# Reshaping a minibinder against a Rhizobium PAS domain

The surface this binder covered was mostly a face of beta strands, edged by loops and a little helix, on a PAS domain-containing protein from Rhizobium. Against it sat a three-helix minibinder of 82 residues. Every structure and binding effect here was inferred by computation, not observed.

Target: MPDAAEAEIFTCSLADNALYADTAVARLFGLDPKETLLGMSPAAYLARVHAEDRANVAGLWMKAVADGLPYSGIYRVIGAAGAVRHVIAHGRCFRDRAGTPAHYAGIVYPWEGQFQLYAEEDVGRQPRLQ

Starting binder: MFRRLSEEEEEEEEEEEEEEEEYSEIFDELFHSPEYEKLEYDMYEEMEEMDDGDPEEKAEAHAKFNRKMKKFFRRLLRKRLQ

Predicted starting complex, target first:
């Protein structure tokens, strides 16, 4: 059985275009852990998202950066052996003292539930914009 | 004539809905907590002290934040499992 407590944390510096993650996240996304520890672009991670999910994930990311609202989503990733896994990810973008988007902090973990396997847009539990 | 969902189908849907609600509650607690705000503020202060942009110092500050956040999230998860 997968490890239920494998929720993993990542952060992204928007100014440096660098996302920092440990070996566990690297394994989930099929990336080199030496590179993820030193920072890889968000685009490198997006390339490991299943092709059918990429536009939606990129859109949620850009919206979270632009308006600072929490991001939440379930999407498929391609691991090192080519295995497709569902993950659930949550995150928020924070601003510096000048009010500029500066950092994104997030949580990602394997999602094995059957409830929302068919449609990414059905994650309507995301907060509405006001 | 309507047929009700089977008891097995209703139980499976209930279990999945309960899992999603639990994760949503943990997510809300995490990102709206004073502890998270402090962790993010501390990382921001460290990054401000690194004006020269040393890549290895930046990576270590992020790794430190990530380790603290992971401990916090696991504590929240354990609390909800008890």
């Amino acid at each position: 059985m997968p490890d239920a407590a494998e929720a993993e944390i990542f952060t992204c510096s928007l100014a440096d275009n660098a996302l920092y993650a440990d070996t566990a996240v690297a394994r989930l996304f099929g990336l080199d852990p030496k590179e993820t520890l030193l920072g890889m672009s968000p685009a490198a991670y997006l390339a490991r998202v299943h092709a059918e999910d990429r536009a939606n994930v990129a859109g949620l990311w850009m919206k979270a950066v632009a308006d600072g609202l929490p991001y939440s989503g379930i999407y498929r990733v391609i691991g090192a052996a080519g295995a497709v896994r569902h993950v659930i990810a949550h995150g928020r973008c924070f601003r510096d003292r000048a009010g500029t988007p500066a950092h994104y902090a997030g949580i990602v973990y394997p999602w094995e539930g059957q409830f929302q396997l068919y449609a990414e847009e059905d994650v309507g539990r995301q907060p509405r914009l006001q | 004539m309507f047929r009700r969902l089977s008891e097995e189908e209703e139980e499976e849907e209930e279990e999945e809905e309960e899992e999603e609600e639990e994760y949503s509650e943990i997510f809300d607690e995490l990102f709206h907590s004073p502890e998270y705000e402090k962790l993010e503020y501390d990382m921001y202060e460290e990054m401000e002290e690194m004006d020269d942009g040393d890549p290895e110092e930046k990576a270590e500050a992020h790794a430190k934040f990530n380790r603290k956040m992971k401990k916090f999230f696991r504590r929240l998860l354990r609390k909800r499992l008890q």

Each design added mutations to the parent sequence, the best found so far. Numbered positions refer to the binder, and names such as H90 to the target.

## E to R at position 20, S to I at position 24, H to Y at position 62

Positions 20 and 24, in the first helix, had no steady contacts. The third helix's histidine hydrogen-bonded to the target's T11 and lay against Y20.

For this variant, the predicted strength of binding grew, and it became the parent sequence. Arginine reached I74, I88 and W111, isoleucine grazed S72 and H90, and tyrosine covered T11, S13 and Y20. Burying more surface probably helped, though no single mutation could be credited.

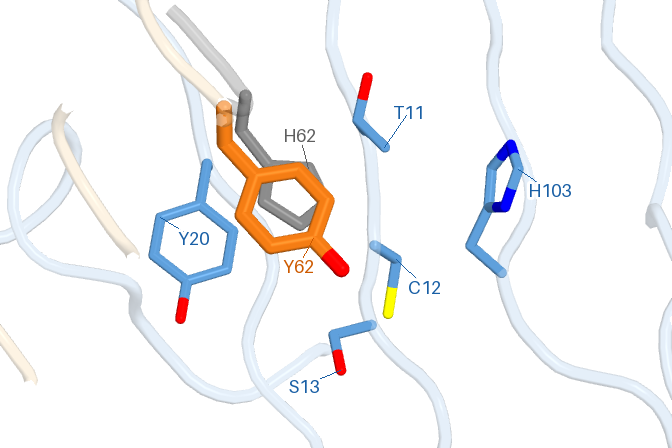
H to Y at position 62 (old side chain gray, new orange), with the target's T11, S13 and Y20 in blue. Here and below, any dashes link polar atoms that lie close in one sampled model; the text counts only contacts that most of the models share.

## E to R at position 19

This first-helix glutamate had no lasting hold on the target.

The variant was predicted to bind more avidly than the parent sequence, and replaced it. Arginine rested on the target's A4 and the binder shifted, gaining hydrogen bonds from position 20 to S72 and position 23 to A5's backbone, while losing contacts with F115 and D22. Positive charge may have suited the target's acidic N-terminal stretch.

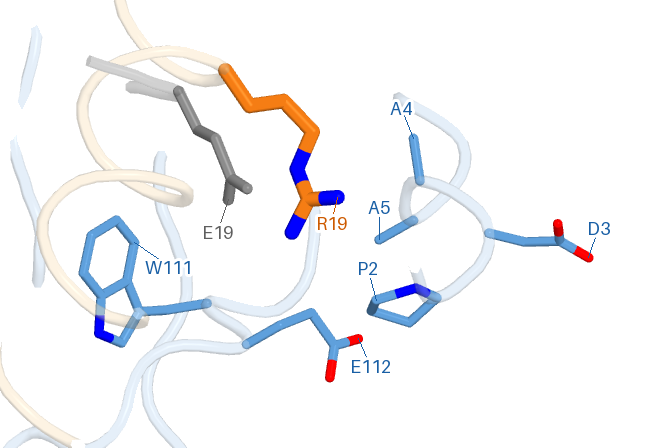
E to R at position 19, near the target's D3, A4 and A5.

## R to S at position 20, E to D at position 40, Y to E at position 44

The arginine hydrogen-bonded to the target's S72 and lay on I74 and I88. Both second-helix residues touched H103, the tyrosine also hydrogen-bonding to it.

Here the binder ended up binding far worse in the prediction. Serine and aspartate only skimmed the target, and glutamate formed a salt bridge with R97. Shorter side chains probably surrendered too much packing.

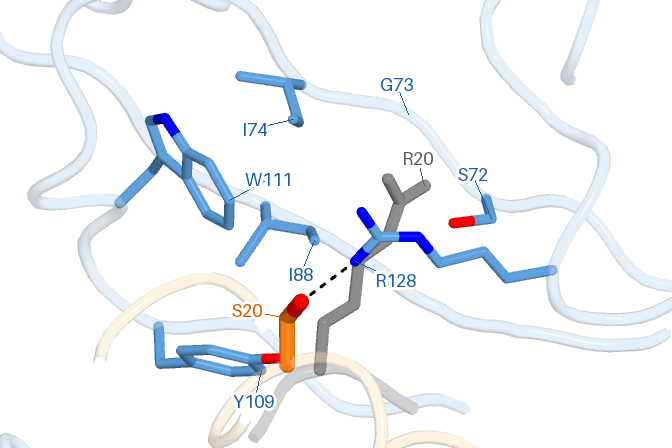
R to S at position 20, with the target's S72, I74, I88 and W111.

## E to R at position 14

This first-helix glutamate made no steady contact.

The computed verdict was neutral for binding, and the parent sequence stayed. Arginine found no partner either, which probably explained why reversing the charge mattered little.

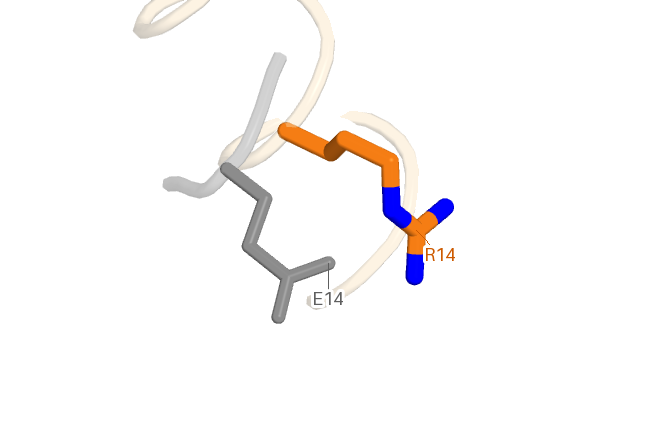
E to R at position 14, with no target residue close enough to draw.

## R to M at position 20, F to Y at position 27, E to D at position 56

The arginine engaged the target's S72, I74 and I88, the first helix's phenylalanine sat on H90, G106 and I107, and the third helix's glutamate brushed L38.

Predicted binding was severely impaired. Methionine touched I88 and W111 without the S72 bond, tyrosine hydrogen-bonded to the backbone of G91 and R92, and aspartate still brushed L38. Losing arginine or burying a hydroxyl could each have been costly.

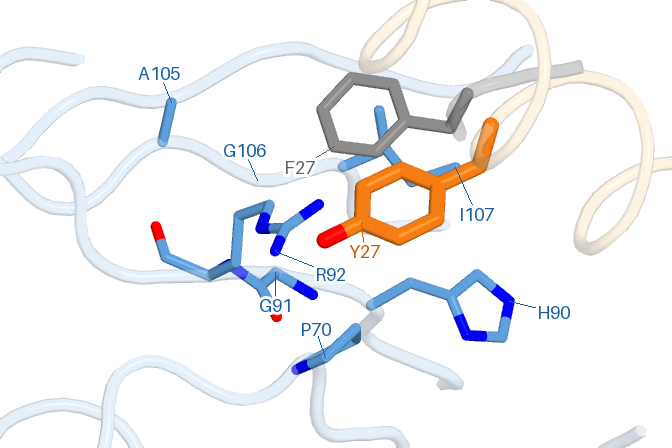
F to Y at position 27, among the target's H90, G91, R92 and I107.

## R to K at position 78

This arginine, late in the third helix, held nothing on the target.

With lysine, the modelled binder gripped about the same. The charge was conserved, and the side chain remained unengaged.

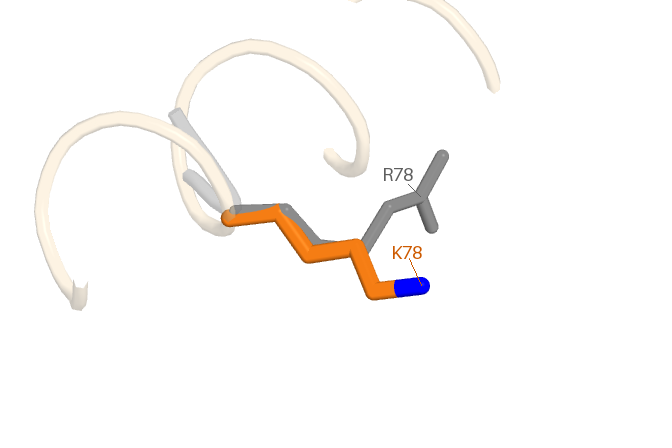
R to K at position 78, with no target residue within drawing range.

## F to H at position 27

Now the phenylalanine over the target's H90, G106 and I107 was changed alone.

The predicted strength of binding shrank. Histidine kept H90 and I107 but not G106, and the binder shifted, losing its links to A4, A5 and S72 from positions 19, 23 and 20. A smaller, more polar ring apparently filled this site less well.

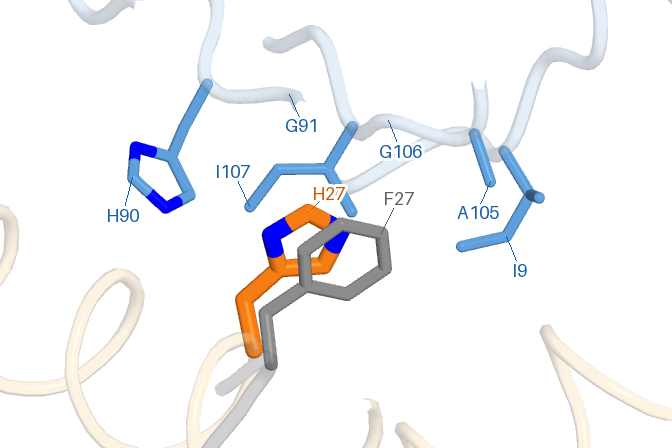
F to H at position 27, beside the target's H90, G106 and I107.

## E to P at position 15, F to M at position 31

In the first helix, the glutamate touched the target's M1, and the phenylalanine lay on R92, F94 and A105.

This variant was expected to bind more avidly, and became the parent sequence. Proline made no steady contact, and methionine kept only F94. The contacts did not explain the gain, and neither mutation was tried alone.

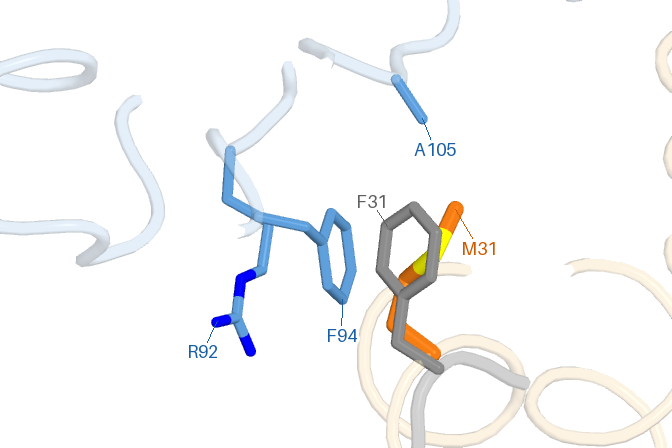
F to M at position 31, with the target's R92, F94 and A105.

## E to K at position 13, E to Q at position 56

Position 13, in the first helix, leaned on the target's Q114, while position 56 just reached L38.

The binder ended up with about the same predicted binding. Lysine let go of Q114 and glutamine still grazed L38, suggesting both contacts were peripheral.

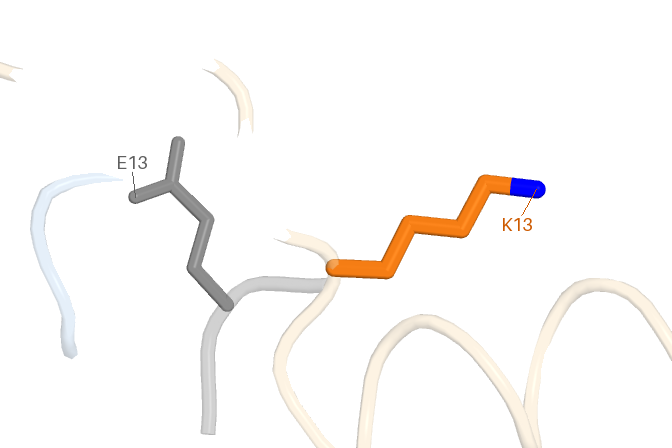
E to K at position 13, old binder overlaid on the new pose, with no target residue close enough to draw.

## Y to L at position 44, R to F at position 74

The tyrosine packed against and hydrogen-bonded to the target's H103. The third helix's arginine formed a salt bridge with E6.

The computed verdict was strongly destabilizing for binding. Leucine scarcely met H103, phenylalanine skimmed A5 and A7, and the binder moved, also losing position 28's bond to H90 and position 70's bridge to E6. Giving up polar anchors on two helices may have unseated it.

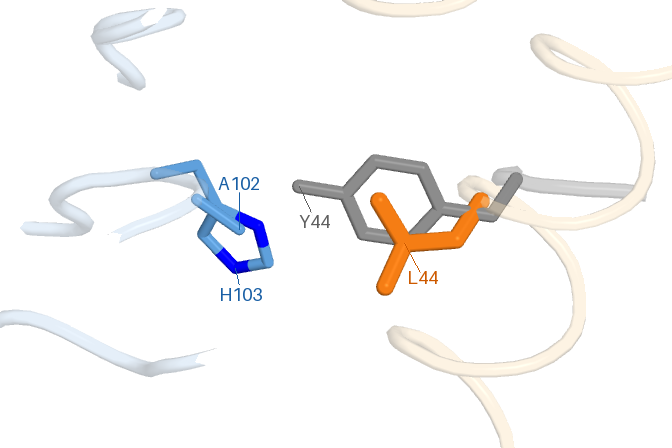
Y to L at position 44, next to the target's A102 and H103.

## E to P at position 16, Y to F at position 36

The first helix's glutamate lay along the target's W111, E112 and G113, hydrogen-bonding to E112's backbone. The second helix's tyrosine touched F94 and hydrogen-bonded to H103.

Predicted binding was preserved, and the parent sequence was retained. Proline kept W111, and phenylalanine kept F94. The binder shifted, and a new salt bridge from position 28 to R92 perhaps offset the lost hydrogen bonds.

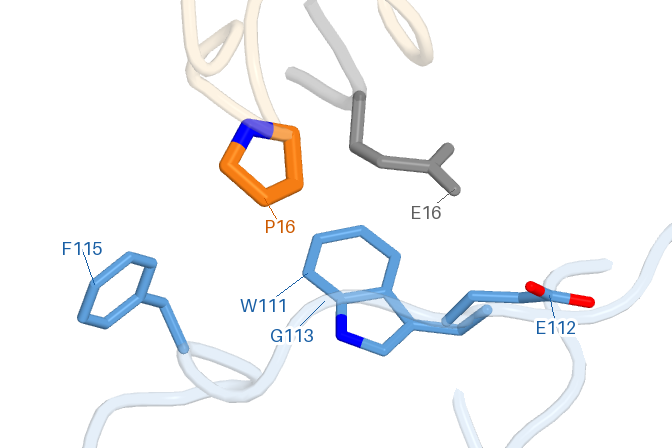
E to P at position 16, along the target's W111, E112 and G113.

## R to F at position 20, F to R at position 27

In this parent sequence, the arginine rested on the target's I88 and W111, and the phenylalanine spanned H90, G91, A105, G106 and I107.

With the two exchanged, the modelled binder gripped far worse. Phenylalanine touched I74, I88 and W111. Arginine kept H90 and I107 and hydrogen-bonded to S72, but left the glycines and alanine as the binder shifted. That largely nonpolar patch probably suited a charge poorly, though position 20 may have contributed.

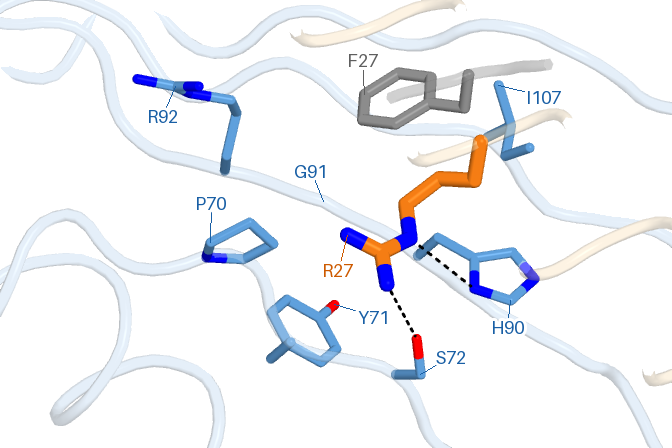
F to R at position 27, near the target's S72, H90 and I107.

## Y to D at position 41

This second-helix tyrosine had no stable partner on the target.

The predicted strength of binding persisted. Aspartate made no contact either, so this position seemed to lie outside the interface.

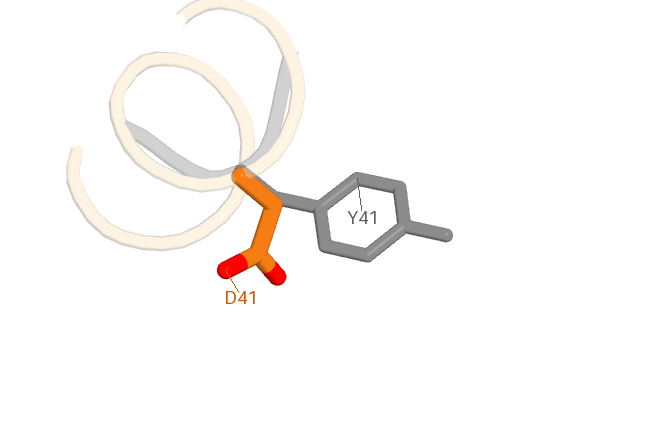
Y to D at position 41, with no target residue near enough to show.

## E to Q at position 12, Y to L at position 23

In the first helix, the glutamate was unengaged, while the tyrosine lay against the target's A7 and Y109.

This variant was predicted to bind far less avidly. Glutamine stayed unengaged, leucine kept only Y109, and the binder shifted, loosening contacts with E6, E112 and G113. The lost ring was the likelier cause, although it was not tested alone.

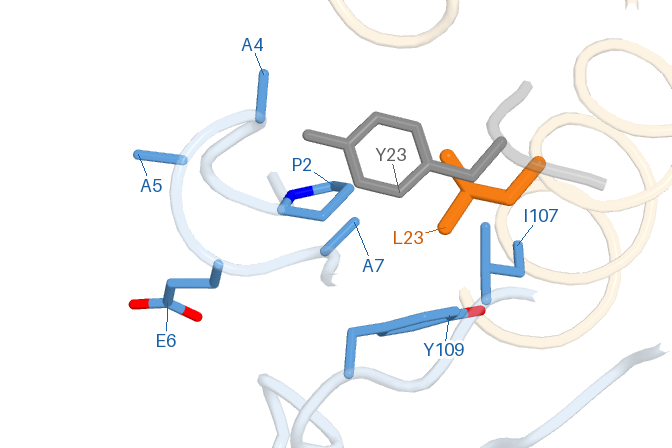
Y to L at position 23, with the target's A7 and Y109.

## F to Y at position 2

This phenylalanine, in the binder's opening loop, made no steady contact.

With tyrosine, the binder ended up binding about as well as before in the model. The added hydroxyl found no lasting partner.

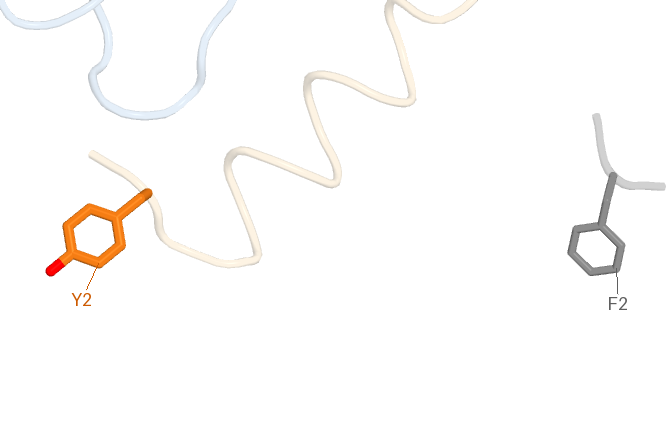
F to Y at position 2, old binder overlaid on the new pose, with no target residue close enough to draw.

## E to Y at position 17, Y to R at position 44

The first helix's glutamate touched the target's W111, and the tyrosine held H103.

The computed verdict was destabilizing for binding. The new tyrosine lost W111, arginine merely grazed R95, D96 and R97, and the binder shifted. Every design replacing tyrosine 44 had fared worse, pointing to its hold on H103, though other mutations always came along.

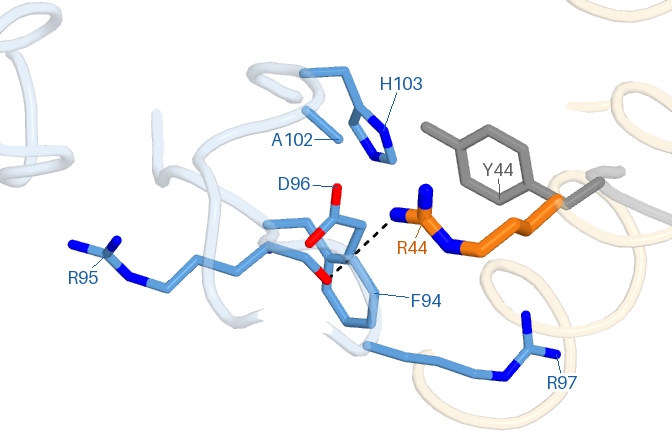
Y to R at position 44, near the target's R95, D96, R97 and H103.

## F to Y at position 2, M to L at position 47, R to Y at position 74

Neither position 2 nor the second helix's methionine engaged the target, while the arginine bridged to E6.

Predicted binding was preserved. Only tyrosine 74 made contact, hydrogen-bonding to the backbone of A7. The salt bridge thus looked replaceable, casting more suspicion on position 44 in the earlier design that changed both 44 and 74.

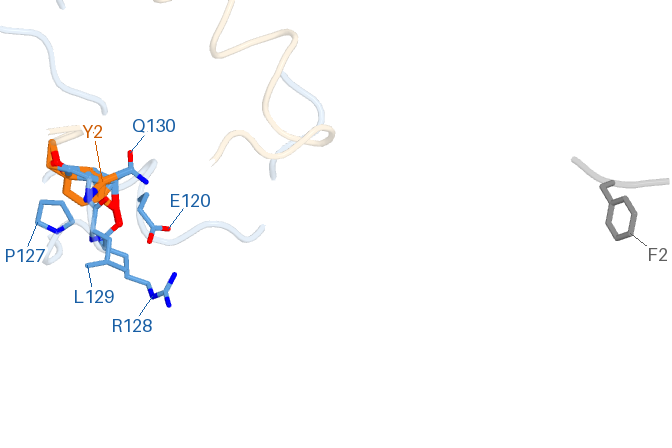
F to Y at position 2, old binder overlaid on the new pose, with the target's E120 and P127 to Q130.

## E to D at position 13, Y to W at position 62

The glutamate touched the target's Q114, and the tyrosine covered T11, S13 and Y20.

With these mutations, the modelled binder gripped about the same, so the parent sequence stood. Aspartate reached W111 and G113 and hydrogen-bonded to Q114's backbone, while tryptophan added H103. The extra contacts brought no evident gain, perhaps because tyrosine already covered enough.

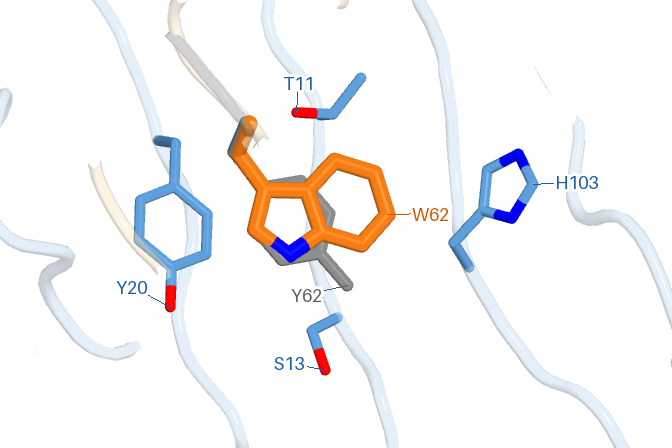
Y to W at position 62, over the target's T11, S13, Y20 and H103.

## What this target wanted from a binder

The best design carried proline at position 15, arginines at 19 and 20, isoleucine at 24, methionine at 31 and tyrosine at 62. It had a confidently modelled interface and was predicted to bind far better than the start.

Final binder: MFRRLSEEEEEEEEPEEERREEYIEIFDELMHSPEYEKLEYDMYEEMEEMDDGDPEEKAEAYAKFNRKMKKFFRRLLRKRLQ

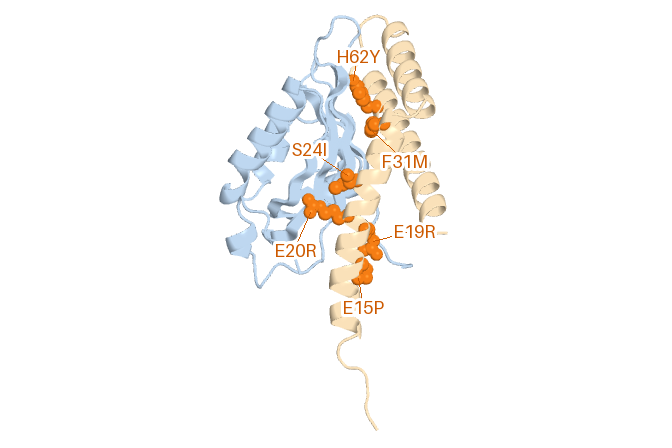
The final complex, target pale blue and binder pale orange, with side chains that differ from the start as orange spheres.

On the first helix, the predictions favored phenylalanine at position 27 over the target's H90, G106 and I107, and arginine at 19 beside A4. Both were supported by single mutations. Combined mutations pointed to arginine at 20 against I88 and W111, tyrosine at 23 against A7 and Y109, and, on the second helix, tyrosine at 44 on H103.

The third helix accommodated tyrosine or tryptophan at 62, over T11, S13 and Y20. Its other contacts went untested, including hydrophobic positions 65, 69 and 73 on T11, I9 and I107, asparagine 66 bonding to T11, and lysines 58 and 70 pairing with D16, E6 and E8.

Unengaged positions such as 2, 14, 41 and 78 tolerated change. The predictions argued against adding polarity or charge at 27, giving up the rings at 23 and 44, or replacing arginine at 20.